# Substitutions in a minibinder against a thioredoxin domain-containing protein

The target was a thioredoxin domain-containing protein from Thermoprotei. Its binding site was mostly helical, and the binder, an 88-residue minibinder, faced it with four strands.

Target sequence: MAVSKLLGNVVRVVNAYDRVDVDNPHGIYVYDKDKGKWVLVETRGPPEFRKNGVYVIYFDNIRCPACRVYDIHWFPYVTLIGSSLKDVYFIIVLCEWFARRCRSEAASSTFKKYDIHASPTTVIVGVRDGNVIDKEKVEGVKTMDKLASMIEEFARKNGYTI

Starting binder sequence: DDDDVDDDDLRDVFRAIVKELRKRFNLPENSKFNITLERAYTINGALIFGVKAYNKTTKKTYKVVLIVFREGGIRIVHGLIRPLSSSQ

One part of the site ran from target Arg68 to Ile81 and included the nonpolar Ile72, Pro76, Leu80 and Ile81. Another, from Thr143 to Glu152, held Met144 and the acidic Asp145 and Glu152. All structures and binding outcomes below were computed, not measured. Each round altered the best design so far and was compared with it.

## Round 1

When I43S, V65T and L80V were introduced, binding was predicted to weaken sharply, and they were dropped. Binder Ile43 had rested on target Asp71, Ile72 and Pro76, while binder Val65 and Leu80 had converged on target Ile81. The variant could not be placed reliably on the target. Two new hydroxyl groups and a shortened side chain probably left this largely nonpolar surface poorly covered.

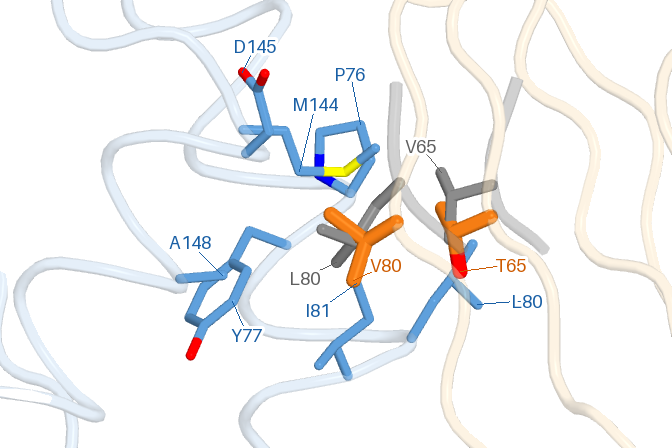
Binder L80V and V65T are shown near target Leu80, Ile81 and Met144, with old side chains gray, new ones orange and target residues blue. Only one of the repeated predictions is pictured each time, with dashes for its possible hydrogen bonds; the text counts only contacts that most of the models share.

## Round 2

With I35L, N55D and H78T, the binder's predicted hold tightened, and all three were kept. None made steady contact with the target before or after. Elsewhere, binder Gly79 gained a backbone-to-backbone hydrogen bond with target Asp145, while binder Tyr41 lost its hydrogen bond to target Thr79. Threonine favors strands and may have settled the fourth one, but the contacts did not identify a cause.

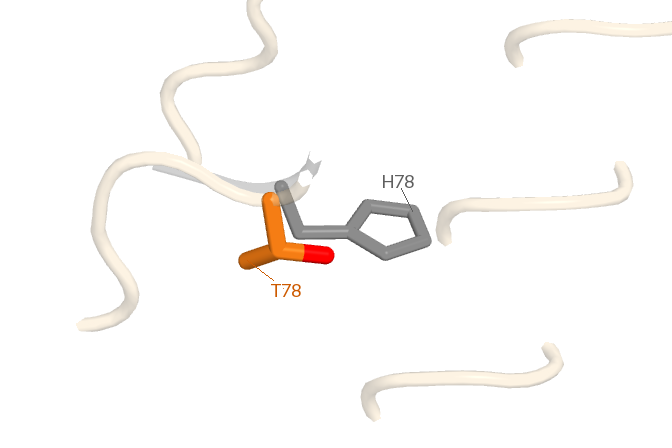
Binder H78T is shown, with no target residue close enough to draw.

## Round 3

Once N44H, L80P, R82Q and Q88K were made, the binder was predicted to bind worse, so they were discarded. Binder His44 formed a hydrogen bond with target Asp71 in place of Asn44's bond to the target Arg68 backbone. Binder Gln82 lacked Arg82's salt bridges to target Asp145 and Glu152, and position 88 stayed clear of the target. Binder Pro80 lost contact with target Tyr77 and Asp145. Proline may also have distorted the strand, since the neighboring Gly79 lost its backbone bond.

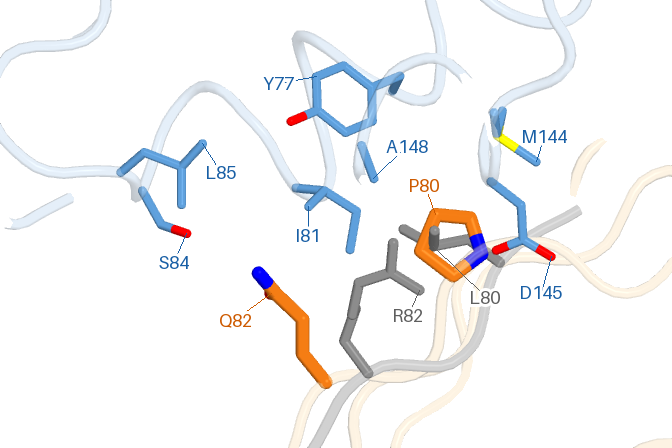
Binder L80P and R82Q are shown near target Tyr77, Ile81, Met144 and Asp145.

## Round 4

For R24K, I43L, F69Q and G79S, the computed verdict was improvement, and the set was carried forward. Binder Leu43 lay against target Phe75 and Pro76, whereas isoleucine had reached Asp71, Ile72 and Pro76. Binder Thr78 gained contacts with target His73 and Met144. This nonpolar packing may have outweighed the loss of the backbone bond at binder position 79 and of binder Arg82's salt bridge to target Glu152. Binder Lys24 and Gln69 made no lasting contact.

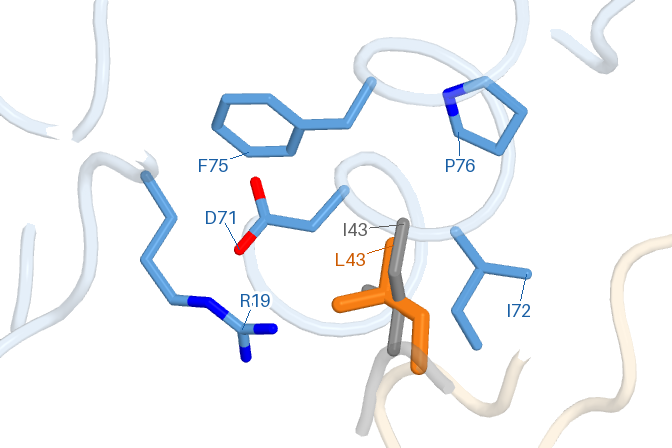
Binder I43L is shown near target Asp71, Ile72, Phe75 and Pro76.

## Round 5

The binding prediction for N44Y and I67P was a large loss, and neither was kept. Binder Asn44 had bonded to the target Arg68 backbone, and binder Ile67 had covered target Ile72, His73 and Met144. No dependable complex emerged. Proline lacks the backbone hydrogen that strand pairing needs, and tyrosine may have crowded the loop, so either could have been responsible.

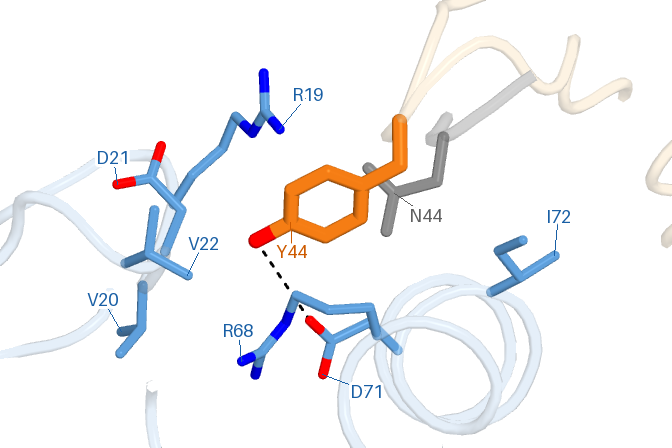
Binder N44Y is shown near target Arg19, Arg68, Asp71 and Ile72.

## Round 6

When Y41R, I48V and R82M were introduced, binding was predicted to weaken greatly, and they were set aside. Binder Arg41 lost tyrosine's faint contacts with target Pro76, Thr79 and Leu80. Binder Val48 still met target Pro76, and binder Met82 settled against target Ile81. Binder Thr78 lost a hydrogen bond to target Asp145. These modest changes did not explain so large a drop.

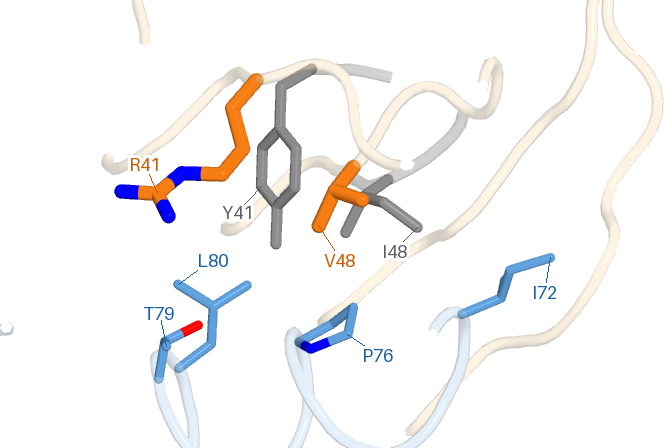
Binder I48V and Y41R are shown near target Pro76, Thr79 and Leu80.

## Round 7

With L80R and R82V, the modelled hold tightened, and both were adopted. Binder Arg80 preserved leucine's contacts with target Ile81 and Ala148, and added salt bridges to Asp145 and Glu152 and a hydrogen bond to Ser149. Binder Val82 sat against target Ile81, which Arg82 had only grazed. The pair appeared to suit the boundary between nonpolar and acidic surfaces, since arginine combines a hydrocarbon stem with a positive tip.

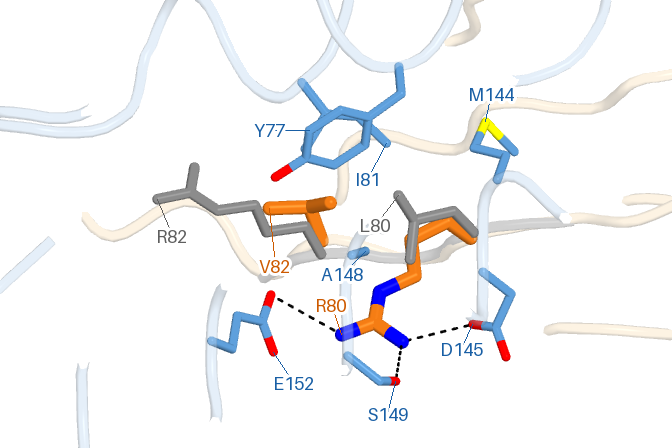
Binder L80R and R82V are shown near target Ile81, Asp145, Ser149 and Glu152.

## Round 8

Once I76V and R80A were made, the binder was expected to bind far worse, and both were rejected. Binder Ala80 touched only target Met144, giving up both salt bridges and the bond to target Ser149. Binder position 76 had no steady contact in either form. The lost arginine contacts were a plausible cause, but the smaller Val76 could also have altered the binder's own packing.

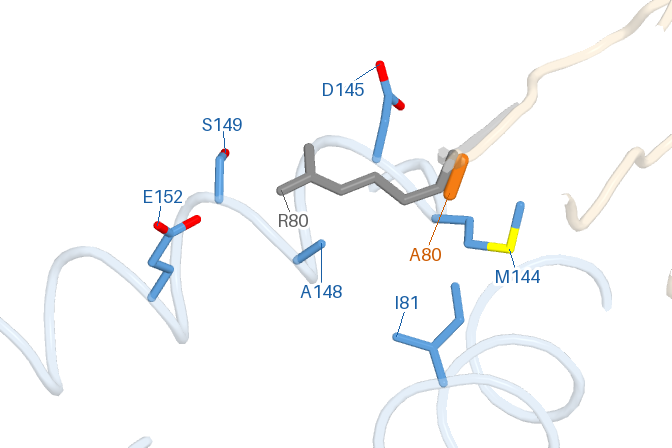
Binder R80A is shown near target Met144, Asp145, Ser149 and Glu152.

## Round 9

For F25Q, I81V and S85R, the predicted verdict was improvement, and they joined the best design so far. None of these binder positions engaged the target before or after. However, binder Lys24, next to the new Gln25, formed a salt bridge with target Asp145, while binder Ile67 lost contact with target His73. The benefit was probably indirect and could not be assigned to one substitution.

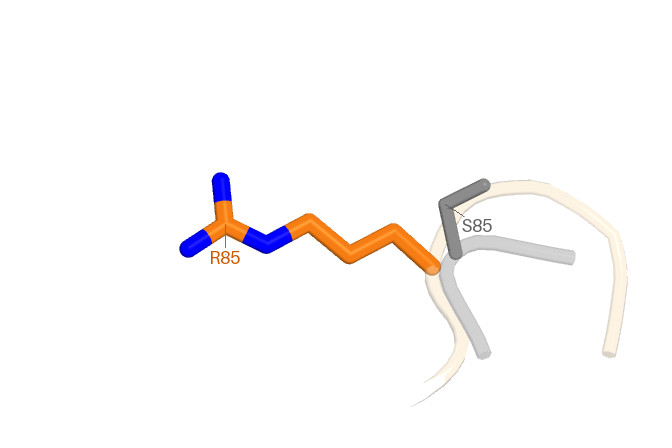
Binder S85R is shown, with no target residue near enough to appear.

## Round 10

The computed call for K63Y, V65E, S79Y and V82W was a large loss, and none was retained. Binder Lys63 had bonded to the target Leu80 backbone, binder Val65 and Val82 had both met target Ile81, and binder Ser79 had brushed target Met144 and Asp145. The variant had no reliable placement. Glutamate probably suited the nonpolar patch poorly, and three new aromatic side chains may have crowded the interface.

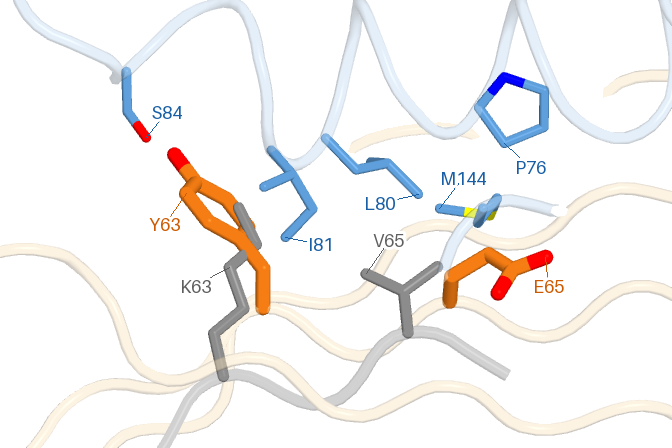
Binder V65E and K63Y are shown near target Leu80, Ile81 and Met144.

## Round 11

When R39H, N44S and A46L were introduced, binding was predicted to weaken, and they were dropped. Binder His39 still touched target Leu80. Binder Ser44 and Leu46 remained against target Ile72, but the hydrogen bond to target Arg68 disappeared. Binder Leu43 shifted from target Phe75 toward Ile72, suggesting that the bulkier Leu46 may have disturbed the local fit.

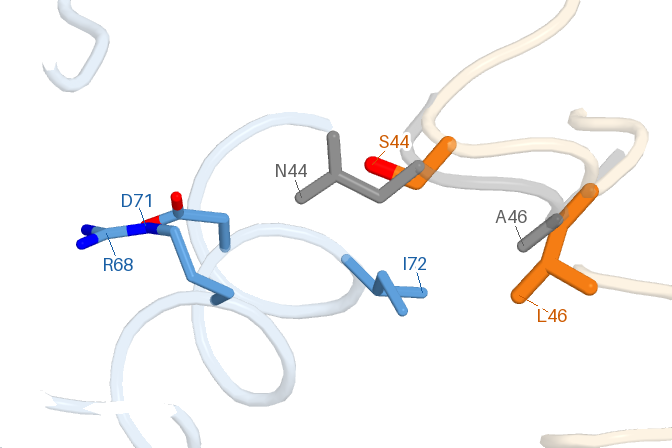
Binder N44S and A46L are shown near target Arg68, Asp71 and Ile72.

## Round 12

With R39K, N44G and V82I, the predicted hold was essentially unchanged, and they were not adopted. Binder Lys39 and Ile82, both conservative replacements, maintained the contacts with target Leu80 and Ile81, respectively. Binder Gly44 only skimmed target Ile72 and lost the bond to target Arg68. That bond therefore seemed dispensable, and its loss alone was unlikely to explain round 11.

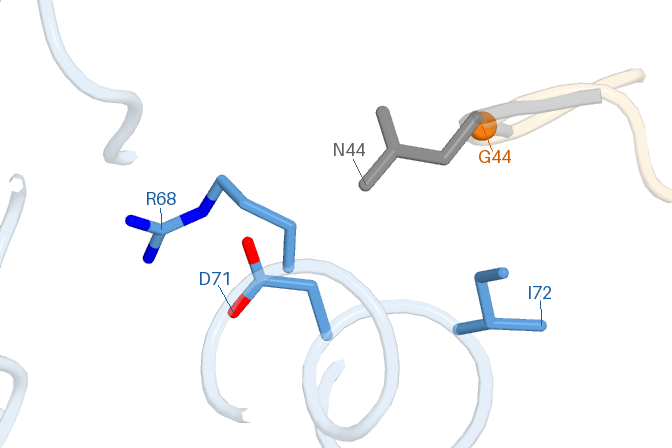
Binder N44G is shown near target Arg68, Asp71 and Ile72.

## Round 13

Once V65A, V68K and R80A were made, the binder was predicted to bind about equally well, and the best design so far stood. Binder Ala65 still reached target Leu80, Ile81 and Met144, and binder position 68 stayed out of the interface. Binder Ala80 retained target Ile81 and Met144 but lost arginine's polar contacts, and binder Lys24 lost its salt bridge too. Arg80 was thus not essential here. The contrast with round 8 may have reflected the accompanying substitutions or those adopted in round 9.

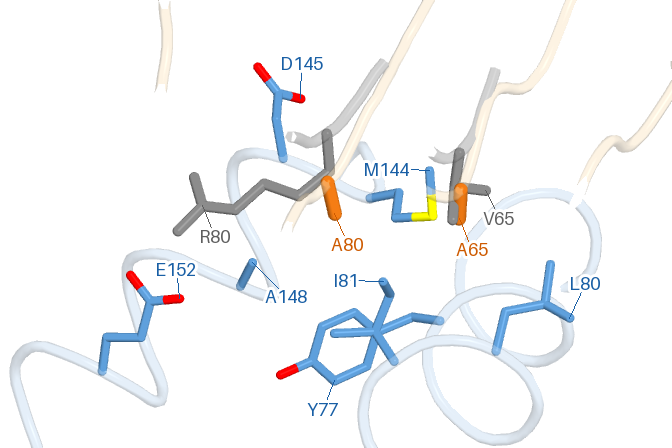
Binder R80A and V65A are shown near target Leu80, Ile81, Met144 and Asp145.

## Round 14

For K24D, N44L and I67M, the computed verdict was severe impairment, and they were discarded. No credible complex was obtained. Binder Asp24 put a negative charge where lysine had paired with target Asp145, which could have caused repulsion. Binder Leu44 removed a polar loop side chain, and the flexible Met67 may have fitted target Ile72, Pro76 and Met144 less well than isoleucine.

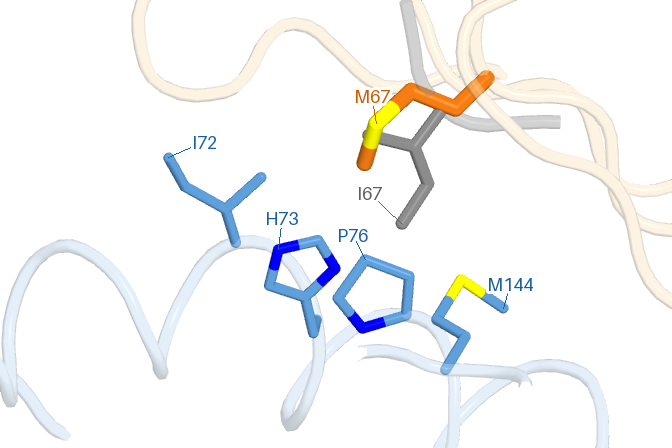
Binder I67M is shown near target Ile72, His73, Pro76 and Met144.

## Round 15

The binding prediction for A46D, K63P, V65D and I67L was a large loss, and none was carried forward. The variant's position on the target was uncertain. Aspartates replaced binder residues that had lain against target Ile72, Leu80, Ile81 and Met144, where burying a charge would probably be costly. Binder Pro63 may also have disrupted the third strand, so the effect of the milder I67L could not be separated.

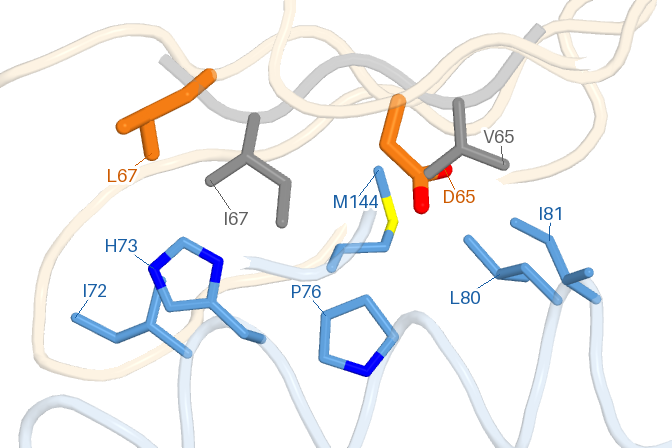
Binder I67L and V65D are shown near target Ile72, Leu80, Ile81 and Met144, with the variant laid onto the earlier design's pose.

## Round 16

When K24E, I48R, I67M and S79R were introduced, binding was predicted to weaken sharply, and they were rejected. No trustworthy binding arrangement was found. Binder Arg48 placed a long, charged side chain where isoleucine had met target Pro76, a likely mismatch, and binder Arg79 added bulk near target Met144. As in round 14, an acid at binder position 24 accompanied Met67, leaving their effects entangled.

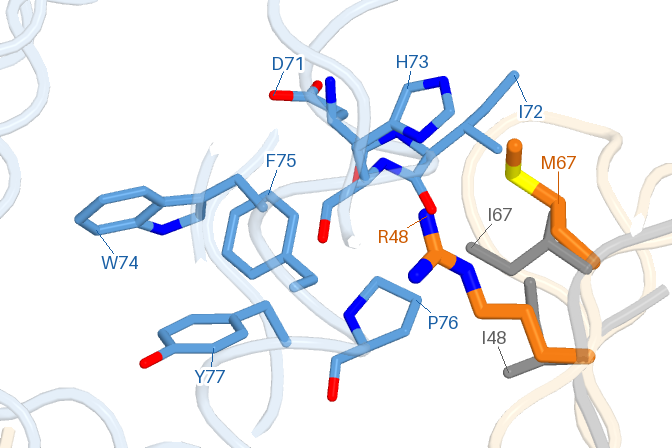
Binder I67M and I48R are shown near target Ile72, His73 and Pro76, with the variant superimposed on the earlier design's pose.

## Round 17

With D3L and Y54V, the modelled hold stayed about the same, and neither was kept. These binder positions, in the N-terminal loop and second strand, made no steady target contact before or after, consistent with the neutral result.

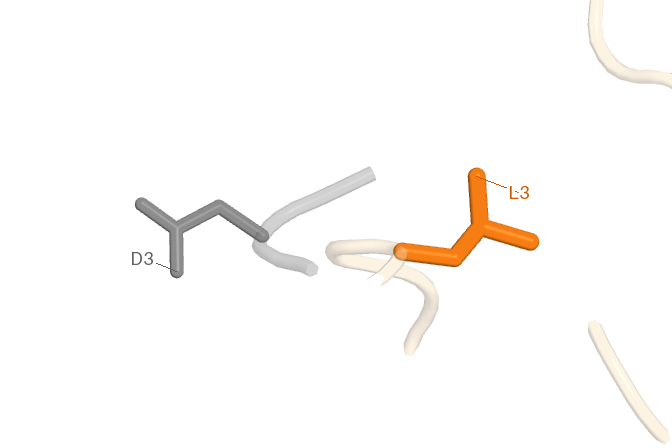
Binder D3L is shown with the old binder laid onto the new pose and no target residue close enough to draw.

## What the predictions favored

The best design overall came from round 9 and combined the substitutions of rounds 2, 4, 7 and 9. It was predicted to bind far better than the starting design, with a confidently modelled interface.

Final binder sequence: DDDDVDDDDLRDVFRAIVKELRKKQNLPENSKFNLTLERAYTLNGALIFGVKAYDKTTKKTYKVVLIVQREGGIRIVTSRVVPLRSSQ

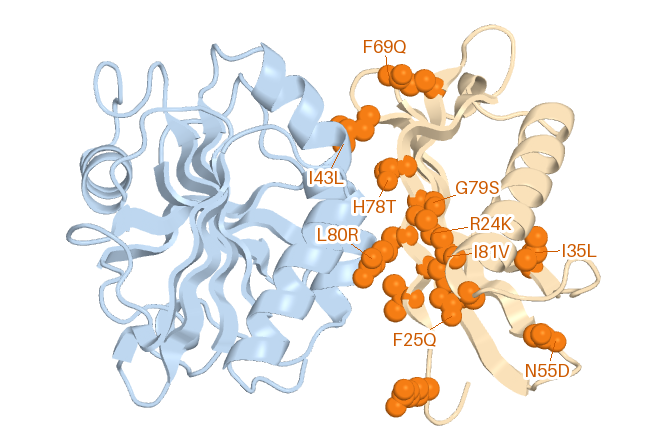
The final complex is shown with the target pale blue, the binder pale orange and side chains that differ from the start as orange spheres.

Because substitutions always came in groups, the preferences at single positions were inferences. The predictions favored a nonpolar center, with binder Leu43, Ala46, Ile48 and Ile67 covering target Ile72, Phe75 and Pro76. Small or branched nonpolar residues suited the patch formed by target Leu80, Ile81 and Met144: valine or alanine at binder position 65, and valine or isoleucine at 82. Binder Arg39 and Lys63 flanked target Leu80, and binder Thr78 lay against target His73 and Met144. Asparagine or glycine was acceptable at binder position 44.

At the acidic edge, the predictions favored binder Arg80 and Lys24 opposite target Asp145, with Arg80 also reaching Glu152, although one variant lost these salt bridges at no apparent cost. They disfavored sets that put charged or hydroxyl-bearing side chains in the nonpolar center, prolines in the strands, bulky residues at binder positions 44, 46 or 79, an acid at position 24, or any of the tested replacements for Ile67.